Designing a minibinder against a bacterial putative redox-active protein

A tyrosine near the end of a helix is the landmark of this site on a bacterial putative redox-active protein (C_GCAxxG_C_C). The site also includes a pair of leucines and a glycine-rich loop. All structures and binding outcomes here are predictions from modelled interfaces, not measurements.

Target sequence: MNERIKKAVENYTSGYNCAQSILCAYSSTIGMTESEAYRLAEGFGSGMGGLQETCGAVSGMFTVLSYLNSDGTPGSKKTRGITYKKVRDSAGKFKDLYGSLICREILLNNDGIGCVKKVEDAAKILELFLADSQKDKVSPSEKAVNE

Starting 69-residue binder: QSAKEEFERLYERTMRDIERLGDERQKQKFRRVARALKRQFDPANPGNQEDYIFQLAFAEQVVERRLRQ

Here is the predicted structure of the unmutated complex.
């Protein structure tokens, strides 16, 4: 099992919520401290504050993909289309496993499947997209005109 | 009350309501959901207890709605 996937699962079993589990496991990958990731993700557990809406593992996965694929230029739409596509594609893989992105639907459609399994599977999906994303991104030095 | 007591009380209520459903297939479905949540609930891990209480509360809401139909 990949170290980040193990960390995400360990985070959940240590008491992190689903969103914190993912985002904290990937905090160094996105250049965020674990404390910052923990705070950012806190409201998205239990389908966003307990509402049983979007699964927190999914929200965490989308946050990592968004951060890594966006060029971060305020006002620019240059990377939005690619970011949305990766979000939709990762969502599709999660839906293939669970039939939905929504906590309340996953619960009823999968006989009360555990949050640990959802965190693990979201991290596995994320690893596939992170590997592809890193291949697609040219290093900053290669994009610069004359260093 | 402790999170363990809260979960147990909710679980007992949920199981009673499930047994009142008229459709045996629905009964079996909701029994599986509630029992899975009980197996996952760990009173020794306080950080995750809220998840399972929230999920069980939602399952009970759905069962109650079905009872009114």
């Amino acid at each position: 099992m990949n170290e980040r996937i193990k960390k995400a699962v360990e985070n959940y079993t240590s008491g992190y919520n689903c969103a914190q589990s993912i985002l904290c496991a990937y905090s160094s990958t996105i250049g965020m401290t674990e404390s910052e990731a923990y705070r950012l993700a806190e409201g998205f557990g239990s389908g966003m504050g307990g509402l049983q809406e979007t699964c927190g593992a999914v929200s965490g996965m989308f946050t990592v993909l968004s951060y890594l694929n966006s060029d971060g230029t305020p006002g620019s739409k240059k990377t939005r289309g690619i970011t949305y596509k990766k979000v939709r594609d990762s969502a599709g893989k999660f839906k293939d496993l669970y039939g939905s992105l929504i906590c309340r639907e996953i619960l009823l459609n999968n006989d009360g499947i555990g949050c640990v399994k959802k965190v693990e599977d979201a991290a596995k999906i994320l690893e596939l997209f992170l590997a592809d994303s890193q291949k697609d991104k040219v290093s900053p030095s290669e994009k610069a005109v004359n260093e | 009350q402790s999170a363990k007591e809260e979960f147990e009380r909710l679980y007992e209520r949920t199981m009673r309501d499930i047994e009142r459903l008229g459709d045996e297939r629905q009964k079996q479905k909701f029994r599986r959901v509630a029992r899975a949540l009980k197996r996952q609930f760990d009173p020794a891990n306080p950080g995750n207890q809220e998840d399972y209480i929230f999920q069980l509360a939602f399952a009970e809401q759905v069962v109650e709605r079905r009872l009114r139909q």

Initially, the binder's helix 2 lay against target L107, L108 and the D111 to G114 loop, while helix 3 ran from target Y12 to R104. A script chose the mutations, all in the binder, and each round built on the best design so far.

Round 1 tried D51->Y, which in simulations bound far less favorably than the starting design. The aspartate had hydrogen-bonded to target Y12 and S46. The variant had no reliable pose, so I can only infer that the ring was too bulky for this polar spot.

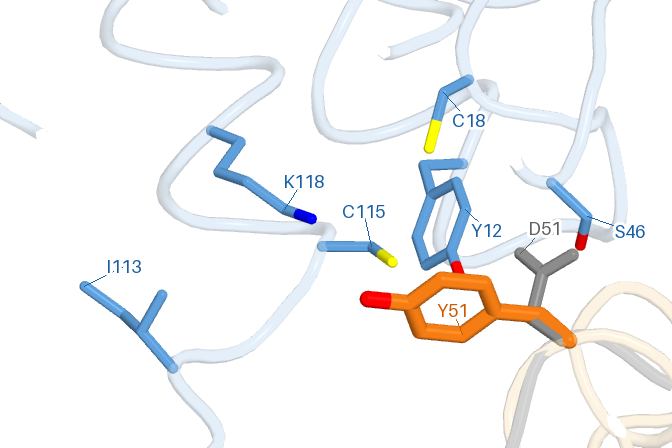
D51->Y overlaid on the earlier pose near target Y12, S46 and C115, with the old side chain gray, the new one orange and target residues blue. The close-ups each come from a single predicted structure, whose polar contacts are dashed; the text follows the consensus of the predictions, so the two can differ.

Round 2 made F58->Y, and the prediction was that it strengthened binding. Both rings packed against target R104 and L108, so the contacts did not explain the gain, though a hydroxyl may suit a partly polar surface. Y58 was kept.

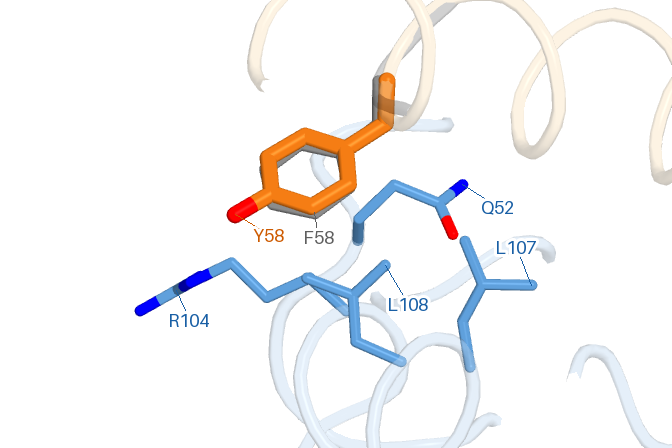
F58->Y beside target R104, L107 and L108.

Round 3 paired Q40->N/F54->L, and in silico, affinity declined sharply. Q40 had hydrogen-bonded to the backbone of target G112 and G114, whereas N40 rested on target L107. L54 lost the ring's contact with target G50. The binder shifted, bringing its V33 against target R104 and L108 but breaking its R32 salt bridge to target D111. Neither mutation could be blamed alone.

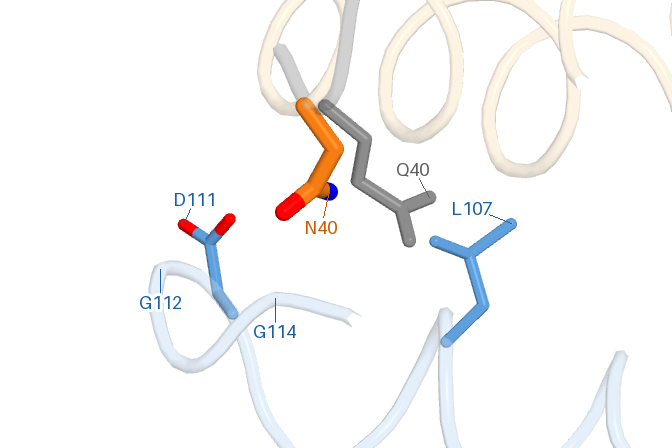
Q40->N near target L107, G112 and G114, with the old binder overlaid on the new pose.

Round 4 assessed E12->A/A59->V, and the variant was predicted to outperform the best design so far. Binder position 12 made no lasting contact either way. V59 just reached target L107 and L108, where alanine had no steady contact, while binder N48 stopped packing on target G15. Extra hydrophobic surface near the leucines was a plausible but unisolated cause. Both mutations stayed.

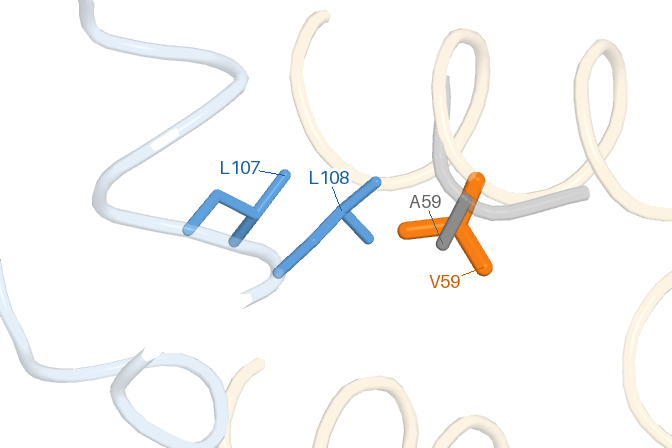
A59->V beside target L107 and L108.

Round 5 tried Q28->A/N45->H, which per the model probably left recognition intact. Position 28 stayed off the interface. N45 had hydrogen-bonded to the backbone of target T13, which H45 only brushed. A new bond from binder K29 to the backbone of target L108 may have compensated. The pair was not kept.

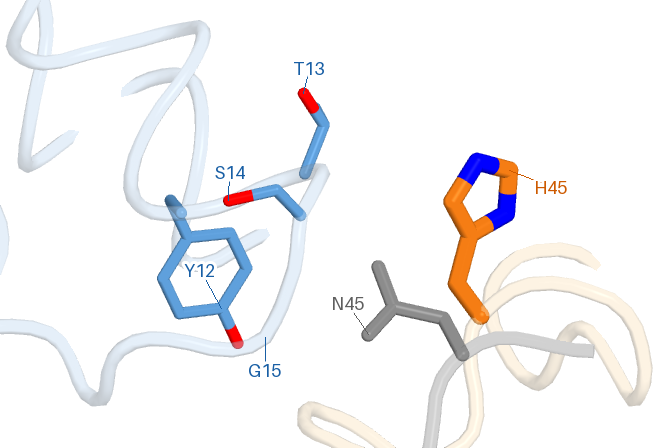
N45->H near target T13, S14 and G15.

Round 6 introduced N45->H/G47->A, and computed affinity was conserved. H45 had no lasting contact, while A47 packed against target S14, where the glycine had only grazed target G15. A small gain may have offset the lost hydrogen bond, and the design stayed as it was.

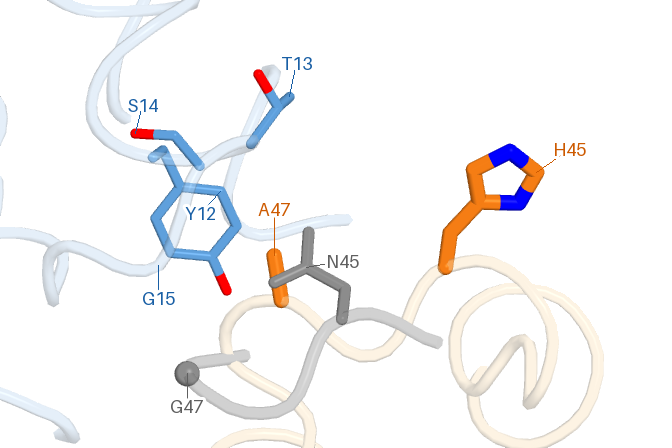
G47->A/N45->H near target T13, S14 and G15, with the old binder overlaid on the new pose.

Round 7 tested E8->D/N45->H, which in simulations bound about as favorably as the best design so far. Position 8 was off the interface, H45 again only brushed target T13, and binder F30 gained packing on target L108. The hydrogen bond from N45 looked dispensable here. Neither mutation was kept.

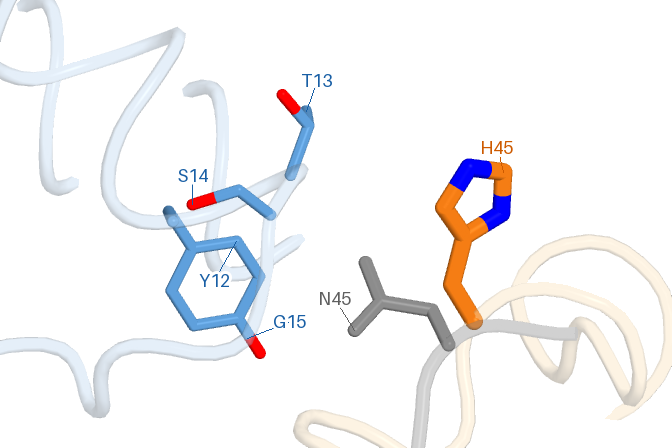
N45->H beside target Y12, T13 and S14.

Round 8 combined G47->R/Y58->R/V62->I, and the forecast was much weaker binding. Y58 had been packing on target Q52, R104 and L108, while G47 and V62 lightly touched target G15 and L108, respectively. No trustworthy pose emerged. An arginine facing target R104 could have been repelled, but the three mutations were not separated.

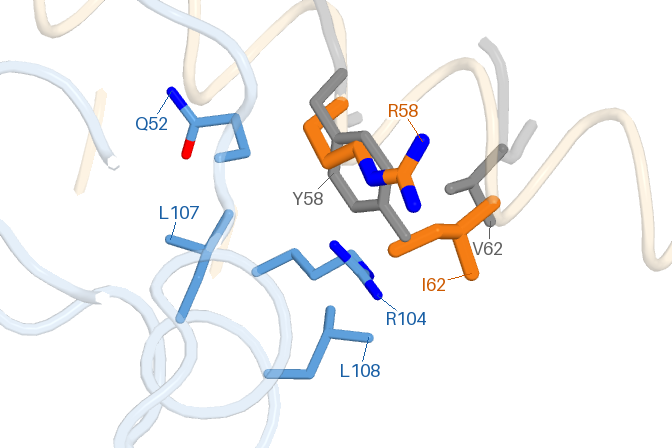
Y58->R/V62->I near target Q52, R104 and L108.

Round 9 made D51->Q/F54->H, and in silico, affinity was on par with the best design so far. Q51 traded the aspartate's hydrogen bonds for packing on target S46 and C115. H54 kept the contact with target G50, and both packed on and hydrogen-bonded to target S46. One position may have taken over the other's polar role. The pair was not adopted.

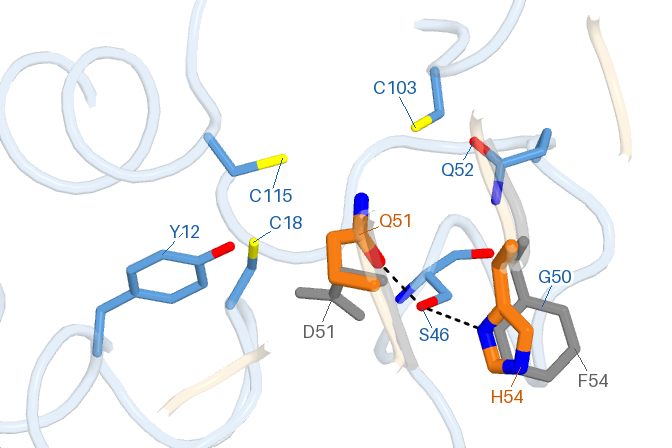
D51->Q/F54->H around target S46, G50 and C115.

Round 10 assessed P43->G/F54->I/E60->S, and the binder came out ahead in the prediction. I54 packed on target Q52 instead of G50. Positions 43 and 60 made no steady contact, yet binder N45 moved its backbone hydrogen bond from target T13 to S14 and packed on target S14 and G15. Glycine may have let the nearby loop resettle, though no mutation was isolated. All three were carried forward.

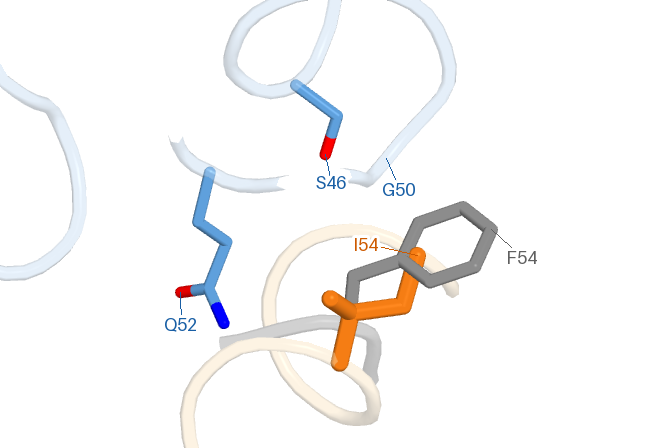
F54->I near target S46, G50 and Q52.

Round 11 tried Q40->M/D51->N/V59->R, which per the model probably impaired recognition severely. No reliable pose was found. Methionine could not replace the side-chain hydrogen bonds from Q40 to target G112 and G114, N51 altered the partner of target S46, and R59 put a charge beside the target's leucines. Any of these could have mattered.

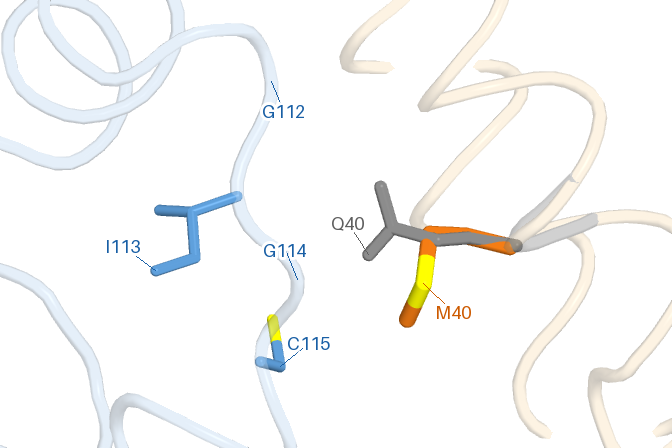
Q40->M overlaid on the earlier pose near target G112, I113 and G114.

Round 12 introduced A36->K/N45->A, and predicted affinity was badly compromised. K36 extended the alanine's contact with target G112 to I113. A45 lost the hydrogen bond to target S14 and only skimmed that stretch, although binder K29 gained one to the backbone of target L108. Crowding at 36, lost contact at 45, or both could have been responsible.

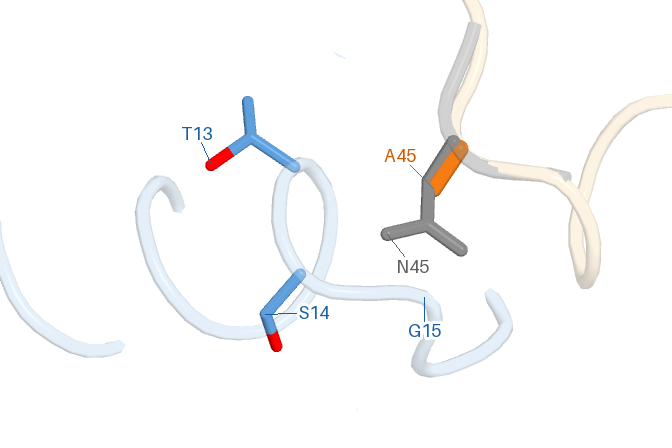
N45->A beside target T13, S14 and G15.

Round 13 tested A36->M/D51->E, which in simulations bound far less favorably than the best design so far. M36 still lay on target G112, and E51 touched target S46 without the aspartate's hydrogen bond. Binder Q40 also lost its bonds to target G112 and G114. A larger residue at 36 may have pushed that loop away, but E51 was an equally possible cause.

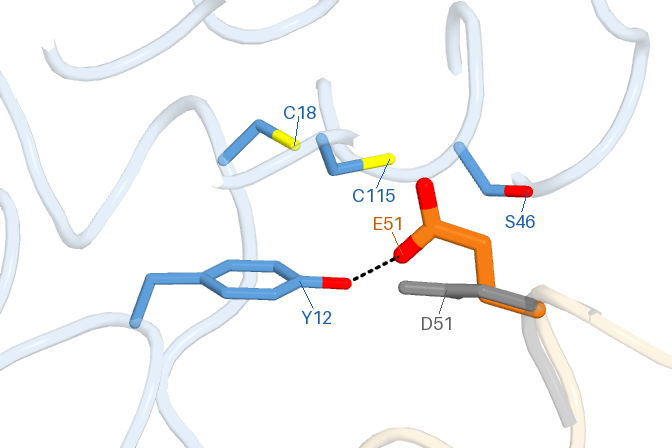
D51->E near target Y12, S46 and C115.

Round 14 made Q40->N/N45->H, and binding was expected to strengthen. N40 kept the backbone hydrogen bond to target G112 but not G114, and H45 preserved the asparagine's contacts with target S14 and G15. Binder Y52 newly packed on target C115 and hydrogen-bonded to its backbone, while binder V62 left target L108. Both mutations were kept. Each had appeared earlier without a gain, so their effect seemed to depend on the surrounding sequence.

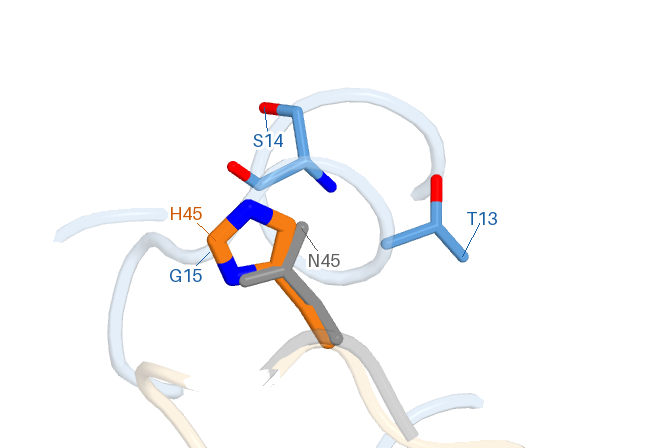
N45->H against target T13, S14 and G15.

Round 15 combined R32->L/I54->K/Y58->Q, and in silico, affinity fell steeply. L32 could not form the salt bridge to target D111, K54 lay on target G50 instead of Q52, and Q58 touched target Q52 but gave up R104 and L108. Losing a charge pair and aromatic packing together was a likely explanation.

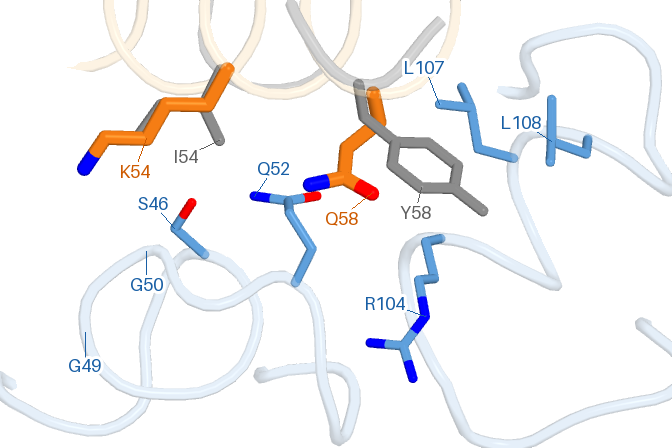
Y58->Q/I54->K near target G50, Q52, R104 and L108.

Round 16 assessed E24->G/R68->A, and the variant was predicted to perform like the best design so far. Neither position had a lasting target contact before or after, and the pair was dropped.

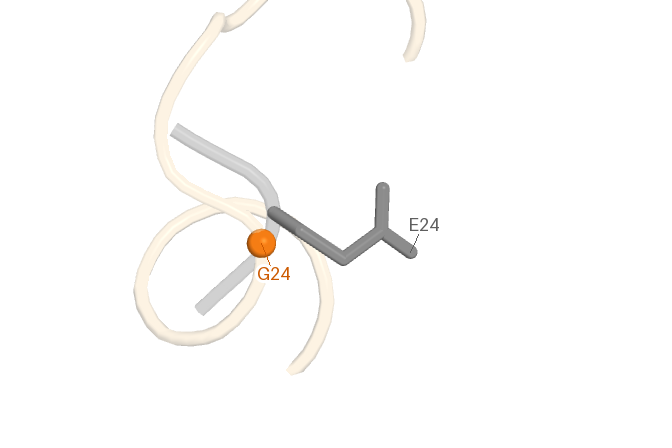
E24->G, with no target residue close enough to draw.

Round 17 tried E24->G alone, which per the model probably left recognition unchanged. That fitted a position away from the interface, and it was not kept.

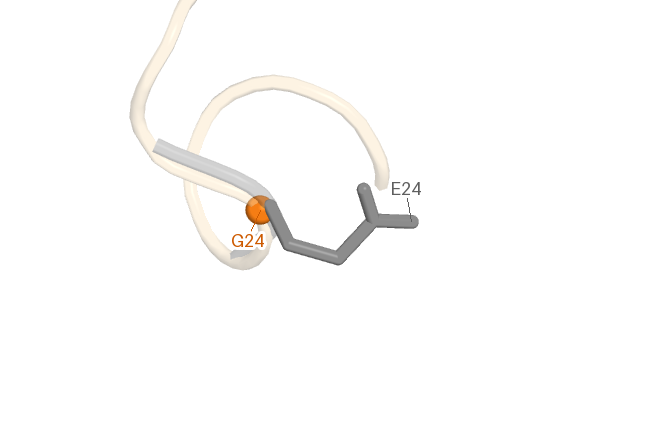
E24->G, with no target residues nearby to show.

Round 18 introduced F30->L, and computed affinity held steady. Both side chains only grazed target L108, so the ring apparently contributed little there. F30 stayed.

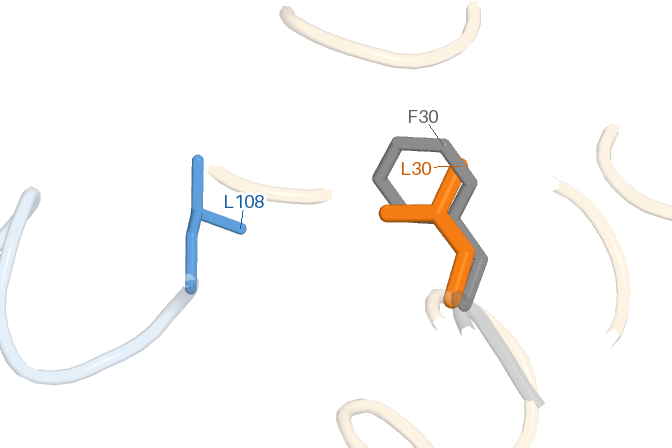
F30->L beside target L108.

The overall best came from round 14 and carried E12->A/Q40->N/P43->G/N45->H/F54->I/F58->Y/A59->V/E60->S. It had a confidently modelled interface and was predicted to bind far better than the start.

Final sequence: QSAKEEFERLYARTMRDIERLGDERQKQKFRRVARALKRNFDGAHPGNQEDYIIQLAYVSQVVERRLRQ

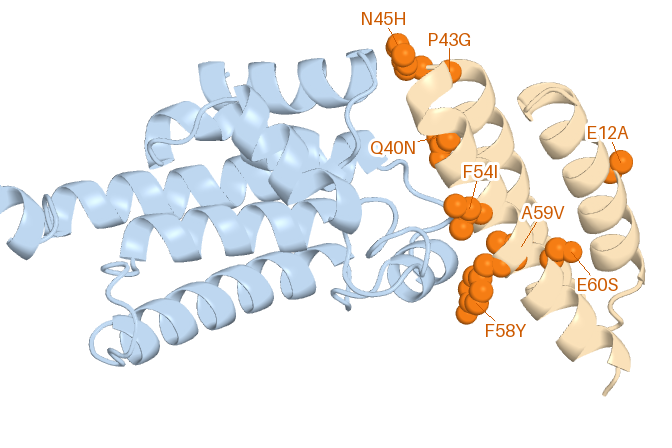
The final complex, with the target pale blue, the binder pale orange and side chains that differ from the start as orange spheres.

The predictions favor covering target L107 with binder V33, L37, Q55 and V59, mostly hydrophobic side chains, and laying an aromatic ring at binder 58 across target R104 and L108. Tyrosine there was the only gain traced to a single mutation. Binder R32 supplies a positive charge for target D111, a small A36 sits against target G112, and I54 packs on target Q52.

The target's exposed backbone calls for polar partners: an amide at binder 40 for target G112, histidine or asparagine at 45 for target S14, and binder N48 for target Y12 and Y16. Binder Y52 hydrogen-bonds to target Y12 and the backbone of target C115.

The predictions argue against tyrosine at binder 51, although glutamine was tolerated there alongside H54. More tentatively, since these came only in combinations, they disfavor long side chains at 36, methionine at 40, alanine at 45, arginine at 59, and losing either the charge at 32 or the ring at 58.